User: The target is the addiction module antidote protein HigA from Corynebacterium.

Target sequence: MPAADHPVPRHPGRILLEDYLIPMRLSQYDAAKRLYAPESTVNGMVAGTEKLTWSLAKRMSAVFGKTPKFWMESQRAWDKWQLEQSGDLPAV

Starting nanobody, numbered sequentially along the chain: QVQLQESGGGLVQAGGSLTLSCAVSGLTSSIDAMGWFRQAPGKEREFVAAIIFIIDSTYYTDSVKGRFTISRDNAKNTVFLQMNSLKPEDTAVYYCAARSEDGDGPFWYPEGYDYWGQGTQVTVSS

Predicted complex (target, then binder):
């Protein structure tokens, strides 16, 4: 395993689950209702398989807080980490 | 700084209507949401309604859906809560709240809001 000087970034859906939904005891169905999004979209976000769009980032910001940029940068950090695991990016 | 001042509270009979107003002053360009909360004696402050500017959407707690409407004026300096078909259970102090654009927290929690008014009493008699 490579040296881990940096924590593994979280997919924005994991941030949503761990920092908001679990502490608030809010189901993914309830989150989807507030986000005006299909439950399948929220399920995919939580599973880390759905890519965050700017539109959904605005709604996550509106509903749960932080800025839309915060949510989008979480997606960018996750994507970069995934590419580094696949060998598509140079080691940093 | 942002300052909030509620008005429009009072005594009304069940089935009646009231309109609450929240005047917003100060650095209003930094506000991305406004909400109404209420607190009955001996109870915690509870969410009533919110208007979220960046997605142009409104939200309501279940017990007021269809009876209350949150709106704002075109100048964006006043937020209203139209309360129809009032019930004795709606009796509470009503607070206006504002969230800054970088605030953290859900719109239905008081902790999601950075600025608060002093409150206005609404009393619904049976």
């Amino acid at each position: 395993m490579p040296a881990a000087d940096h924590p593994v970034p979280r997919h924005p859906g994991r941030i949503l689950l761990e920092d908001y939904l679990i502490p608030m005891r809010l189901s993914q169905y309830d989150a989807a209702k507030r986000l005006y999004a299909p439950e399948s979209t929220v399920n995919g976000m939580v599973a880390g398989t759905e890519k965050l769009t700017w539109s959904l980032a605005k709604r996550m910001s509106a509903v749960f807080g932080k800025t839309p940029k915060f949510w989008m940068e979480s997606q960018r950090a996750w994507d970069k980490w995934q590419l580094e695991q696949s060998g598509d990016l140079p080691a940093v | 700084q942002v300052q909030l001042q509620e008005s429009g509270g009072g005594l009304v009979q069940a089935g009646g209507s009231l309109t609450l107003s929240c005047a917003v002053s100060g650095l209003t360009s930094s506000i991305d949401a406004m909400g109404w909360f209420r607190q009955a004696p001996g109870k915690e402050r509870e969410f009533v309604a919110a208007i979220i500017f960046i997605i142009d959407s409104t939200y309501y707690t279940d017990s007021v859906k269809g009876r209350f409407t949150i709106s704002r004026d075109n100048a964006k300096n006043t937020v209203f809560l139209q309360m129809n078909s009032l019930k004795p259970e709606d009796t509470a102090v009503y607070y206006c709240a504002a969230r800054s654009e970088d605030g953290d927290g859900p719109f239905w929690y008081p902790e999601g809001y950075d600025y608060w008014g002093q409150g206005t009493q609404v009393t619904v008699s049976s």

Expert: All structures and binding effects discussed here come from computational prediction, and none is a laboratory measurement.

User: The first design is D102W/F107P, in the binder's CDR3. Asp102 grazes target Thr67, while Phe107 packs against target Val63 and shares a backbone hydrogen bond with it. Is the prediction stronger binding, weaker binding or no change?

Expert: Much weaker predicted binding, with no reliable docking. Proline lacks both an aromatic ring and a backbone NH, which may disrupt the pairing with Val63, but tryptophan could also contribute. The starting design remains the reference.

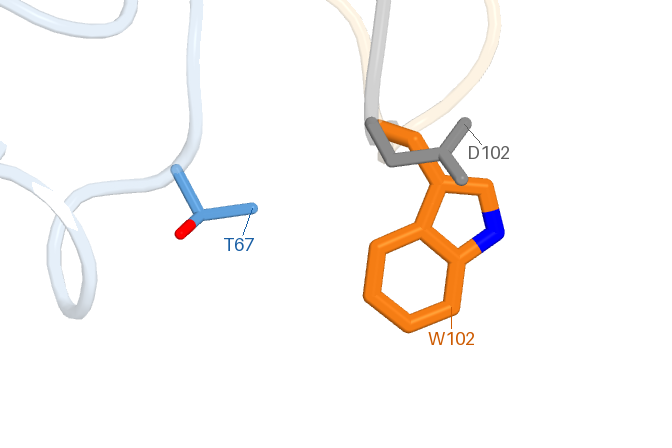
D102W overlaid on the reference pose near Thr67, with the old side chain gray, the new one orange and target residues blue. Dashes in these pictures mark polar contacts in a single prediction; the description keeps to bonds found in a majority of the models.

User: Should I prioritize Y59F/G105A? Tyr59 in CDR2 hydrogen-bonds to the backbone of target Arg34 and rests on target Tyr36. Gly105 in CDR3 pairs backbones with target Phe64.

Expert: No, predicted binding falls steeply, and no convincing complex forms. Phenylalanine removes a hydroxyl, and alanine may crowd a close backbone approach. This design cannot separate those effects.

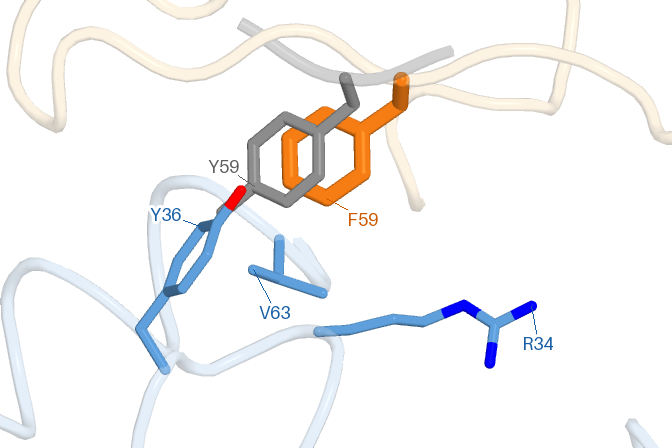
Y59F with target Arg34, Tyr36 and Val63.

User: Arg99 in CDR3 lies against target Ala62 and hydrogen-bonds to its backbone. Is R99T expected to gain or lose affinity?

Expert: It is expected to lose a great deal, and its placement becomes uncertain. Threonine is probably too short to reach the backbone carbonyl available to arginine.

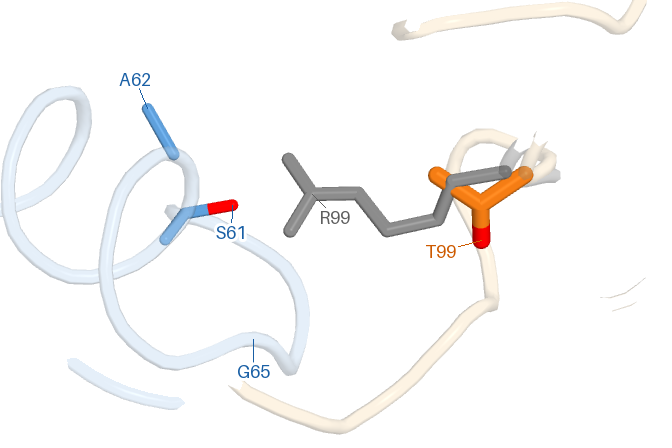
R99T overlaid on the reference pose, with target Ser61, Ala62 and Gly65.

User: Phe53 in CDR2 has no steady contact with the target. Is the predicted effect of F53S positive, negative or null?

Expert: Positive, and this design becomes the reference. Ser53 makes no steady contact either, so the contacts do not explain the gain. A small polar residue may simply suit the loop better.

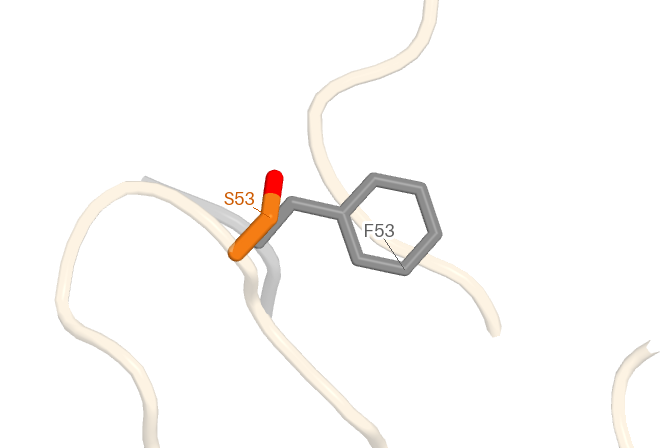
Close-up of F53S, with no target residue near enough to draw.

User: Next is R99I/W108Q. Arg99 bonds to the target's Ala62 backbone, and Trp108 in CDR3 packs against target Met24, Leu26, Arg34, Val63 and Phe64. Stronger, weaker or unchanged?

Expert: Far weaker in the prediction, without a dependable binding mode. Isoleucine's side chain cannot donate a hydrogen bond, and glutamine seems a poor replacement for a broad ring on a mostly hydrophobic patch. Either could account for the loss.

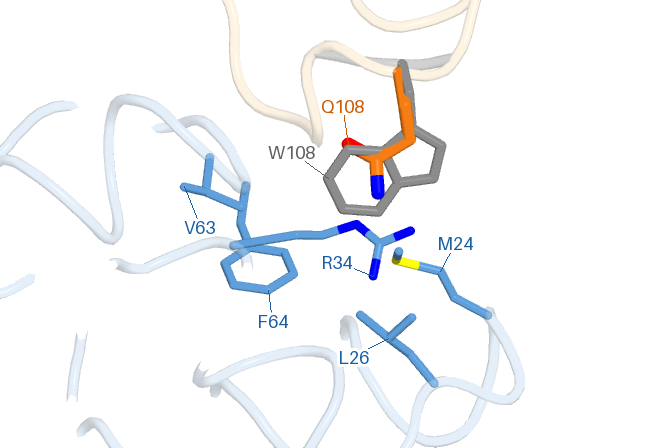
W108Q overlaid on the reference pose, with target Met24, Leu26, Arg34, Val63 and Phe64.

User: Is F107L worth prioritizing? Phe107 has its packing and backbone hydrogen bond with target Val63.

Expert: No, modelled binding drops sharply, and the nanobody finds no trustworthy position. Leucine is hydrophobic and can make the same backbone bond, so the size and flat shape of the ring probably matter.

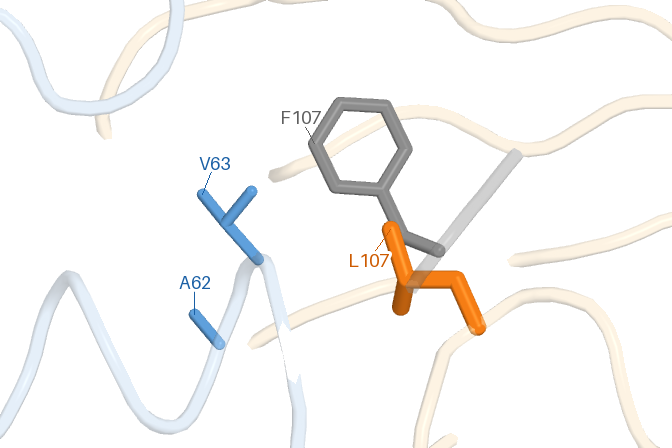
F107L beside target Ala62 and Val63.

User: Ser100 in CDR3 makes no lasting target contact. Is S100R likely to gain or lose affinity?

Expert: It is predicted to gain, and it joins F53S in the reference. Arg100 has no lasting target contact either, but binder Asp104 now packs against target Tyr20. The benefit may be indirect, through the way this acidic loop settles.

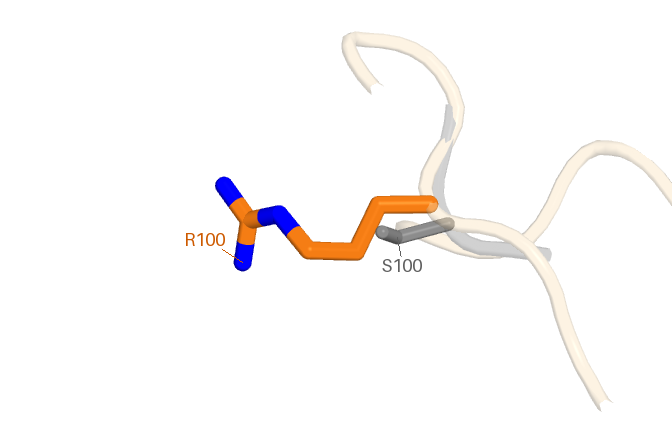
Close-up of S100R, with no target residue within drawing range.

User: Consider Y59W/G103R. Tyr59 contacts target Arg34 and Tyr36, and Gly103 in CDR3 shares a backbone hydrogen bond with target Lys66. Is the effect positive, negative or null?

Expert: Strongly negative by prediction, with no credible docked arrangement. Tryptophan cannot put a hydrogen-bond donor where tyrosine does, and arginine brings bulk and positive charge toward a lysine. Both are plausible causes, and neither is isolated.

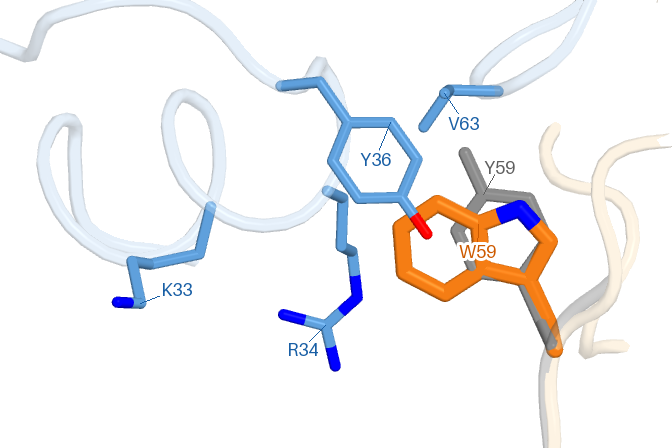
Y59W overlaid on the reference pose, with target Lys33, Arg34, Tyr36 and Val63.

User: How would you classify D102F/Y109Q: stronger, weaker or the same? Asp102 only brushes target Thr67, and Tyr109 in CDR3 leans on target Met24.

Expert: A weaker predicted binder. Neither new residue holds a target contact, and binder Arg99 loses a hydrogen bond that it makes in the reference to the backbone of target Ser61. Lost packing or a shifted loop could be responsible, and I cannot assign either to one substitution.

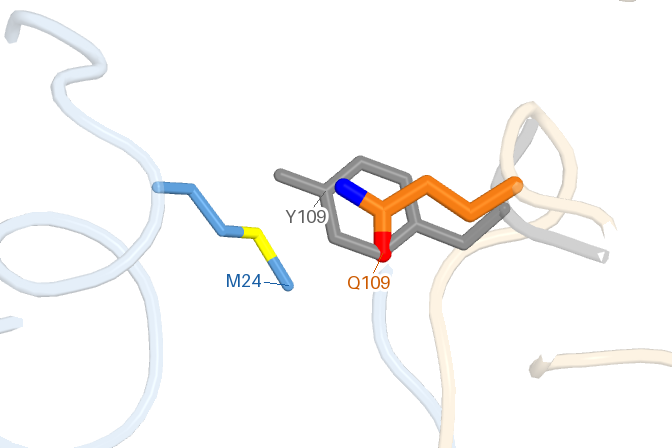
Y109Q beside target Met24.

User: Ser57 in CDR2 lightly touches target Tyr36. Does S57A deserve priority?

Expert: There is no particular reason to choose it, since predicted binding is about the same. Alanine touches Tyr36 just as lightly, suggesting that the hydroxyl adds little. The reference keeps serine.

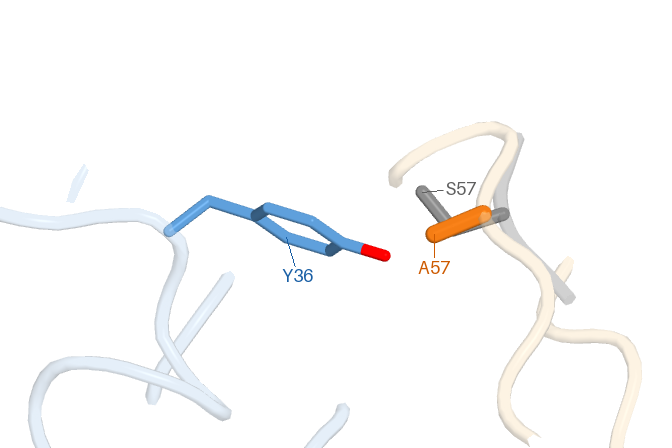
S57A beside target Tyr36.

User: Pro106 in CDR3 sits against target Met24. Would P106Y gain or lose affinity?

Expert: It is predicted to lose heavily, leaving no well-defined complex. Proline probably shapes the loop between Gly105 and Phe107, which both bond to the target's backbone. Tyrosine removes that constraint and may be too bulky here.

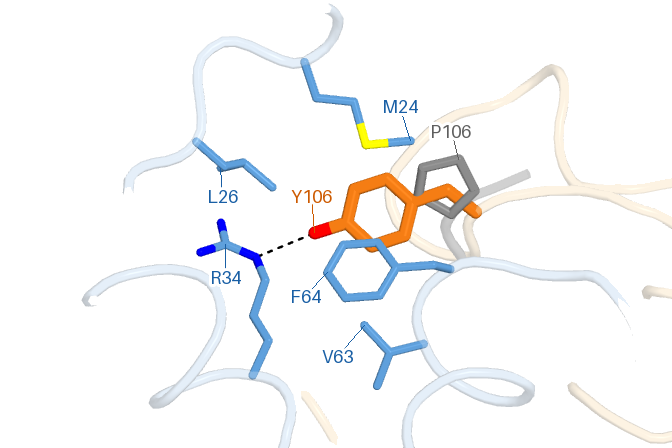
P106Y with target Met24, Leu26, Arg34, Val63 and Phe64.

User: I52L/I55D changes CDR2, where Ile52 packs against target Ala62 and Ile55 against target Lys58, Arg59 and Ala62. Positive, negative or null?

Expert: The computed effect is very negative, and docking is unreliable. Aspartate might seem suited to lysine and arginine, but isoleucine probably uses their nonpolar stems and the alanine methyl. Leucine's different branching could also spoil the fit, so the cause stays open.

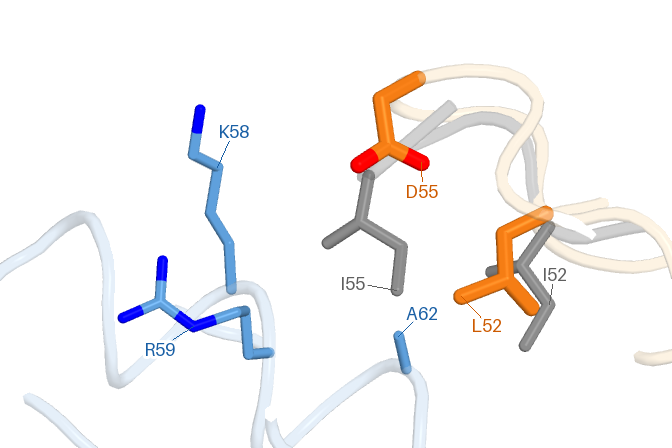
I55D and I52L overlaid on the reference pose, with target Lys58, Arg59 and Ala62.

User: In the reference, Arg99 hydrogen-bonds to the backbones of target Ser61 and Ala62 and packs on the latter. Is R99Y stronger, weaker or no different?

Expert: Much weaker as modelled, with no settled placement. Tyrosine is long and can donate a hydrogen bond, yet it fares poorly, as threonine does. This suggests that the carbonyls at the end of this target helix favor arginine's flexible reach and positively charged tip.

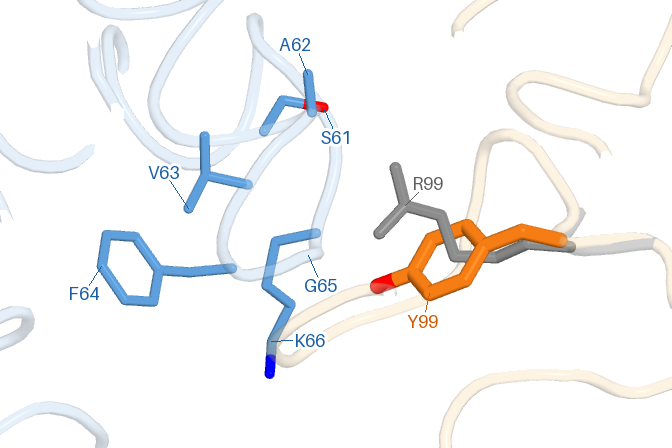
R99Y overlaid on the reference pose, with target Ser61, Ala62, Val63, Phe64, Gly65 and Lys66.

User: Should I prioritize Y59F on its own? Tyr59 still bonds to the target's Arg34 backbone and packs against its Tyr36.

Expert: No, expected binding falls a long way, and no confident complex emerges. Only the hydroxyl is removed, so its hydrogen bond to Arg34 is probably an anchor. This substitution could explain the earlier Y59F/G105A result alone, leaving alanine's effect unknown.

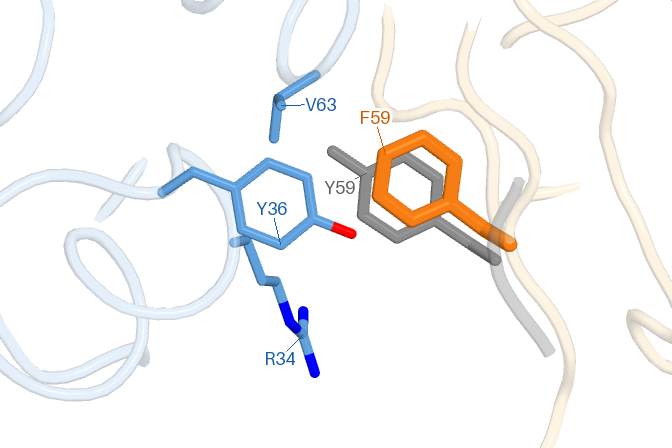
Y59F on its own, with target Arg34, Tyr36 and Val63.

User: In D32N/G103S, Asp32 of CDR1 skims target Ser61, and Gly103 pairs backbones with target Lys66. Is affinity likely to rise or fall?

Expert: It is predicted to rise, and both substitutions enter the reference. Asn32 has no steady target contact, while Ser103 keeps the bond to Lys66. Binder Thr58 gains a backbone hydrogen bond to target Tyr36, although binder Ile54 loses its packing on target Pro68, and binder Tyr109 its packing on target Met24. The nanobody may sit a little differently, but neither substitution can take the credit alone.

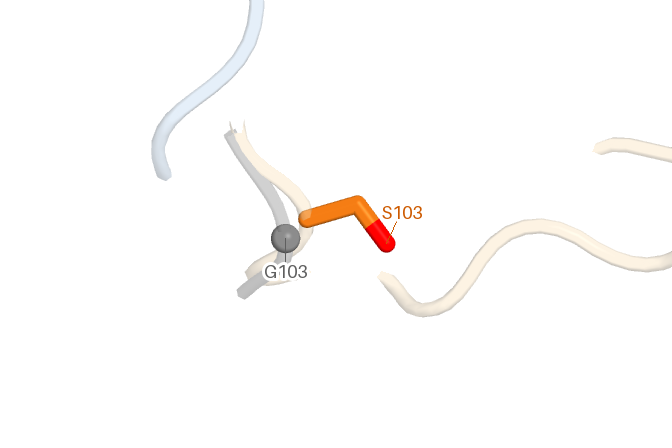
Close-up of G103S, with no target residue drawn.

User: What sign does the effect of F107H have? Phe107 still packs on target Val63 and bonds to its backbone.

Expert: Negative in the prediction, although His107 keeps both interactions. The loss is smaller than with leucine on an earlier reference. A flat ring may preserve the geometry, with the larger, less polar phenylalanine better suited to valine.

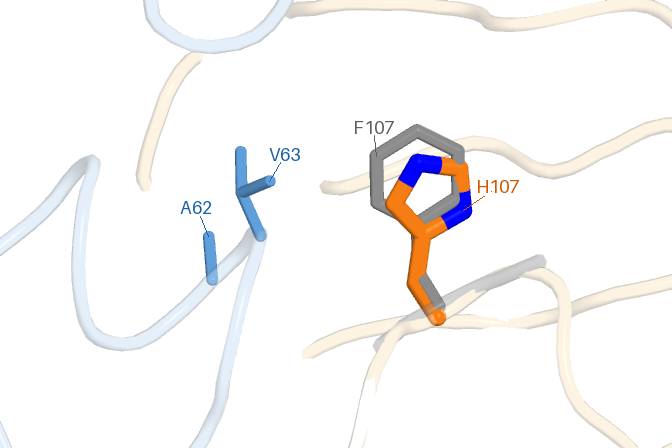
F107H beside target Ala62 and Val63.

User: Where does I54V/D104E fall: stronger, weaker or unchanged? Ile54 in CDR2 packs on target Ala62. Asp104 in CDR3 hydrogen-bonds to target Tyr20, forms a salt bridge with target Lys66 and packs against both.

Expert: Weaker, by prediction. Val54 only grazes Ala62, and Glu104 keeps the salt bridge but loses its other contacts. Binder Ile55 also leaves target Lys58, and binder Gly105 loses its backbone bond to target Phe64. Shortening one side chain while lengthening the other probably disturbs the fit, though their shares are unknown.

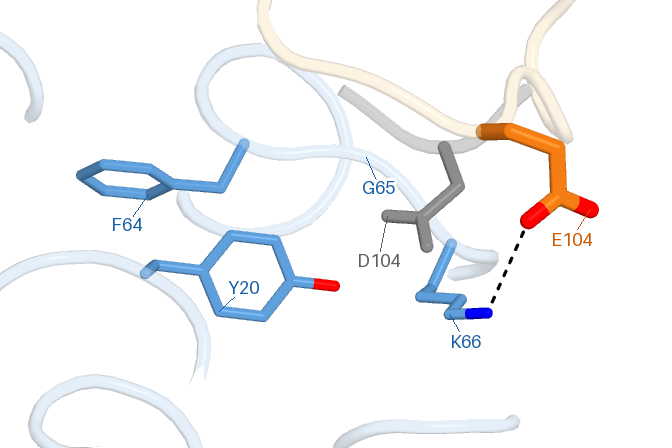
D104E with target Tyr20, Phe64, Gly65 and Lys66.

User: Which design is best overall?

Expert: The one carrying D32N/F53S/S100R/G103S. It is predicted to bind far better than the starting nanobody, with a confidently modelled interface.

Its sequence is: QVQLQESGGGLVQAGGSLTLSCAVSGLTSSINAMGWFRQAPGKEREFVAAIISIIDSTYYTDSVKGRFTISRDNAKNTVFLQMNSLKPEDTAVYYCAARREDSDGPFWYPEGYDYWGQGTQVTVSS

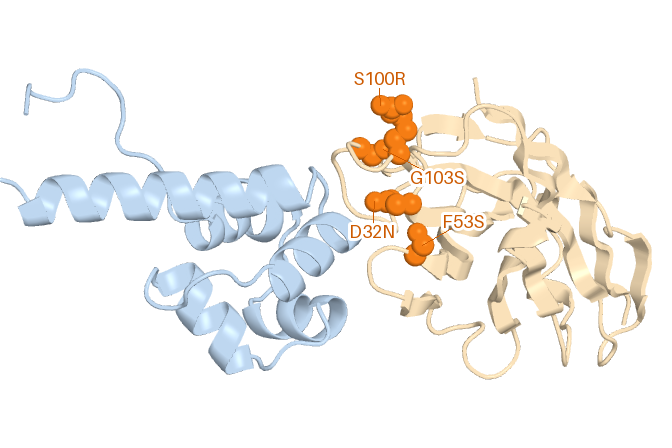
The final complex, with the target pale blue, the binder pale orange and the side chains that differ from the start as orange spheres.

User: What does this target want from a binder?

Expert: The predictions favor a CDR3 that pairs its backbone with target Lys66, Phe64 and Val63 through binder positions 103, 105 and 107. Within that loop, they favor proline at 106 against target Met24 and a nonpolar aromatic ring at 107. They also favor precisely placed hydrogen-bond donors: binder Arg99 for the target's Ser61 and Ala62 backbone, and the hydroxyl of binder Tyr59 for its Arg34 backbone.

Other preferences rest on paired substitutions and are less certain. These are binder Trp108 on the hydrophobic patch around target Met24, Leu26 and Val63, the short acid Asp104 for target Tyr20 and Lys66, and isoleucines at 52, 54 and 55 around target Ala62.

The predictions argue against replacing these anchors, even conservatively, and give no support for aromatic bulk at binder position 102 or 106. The predicted gains come instead from polar substitutions at 53, at 100, and at 32 and 103 together, where the new side chains make no steady contact with the target.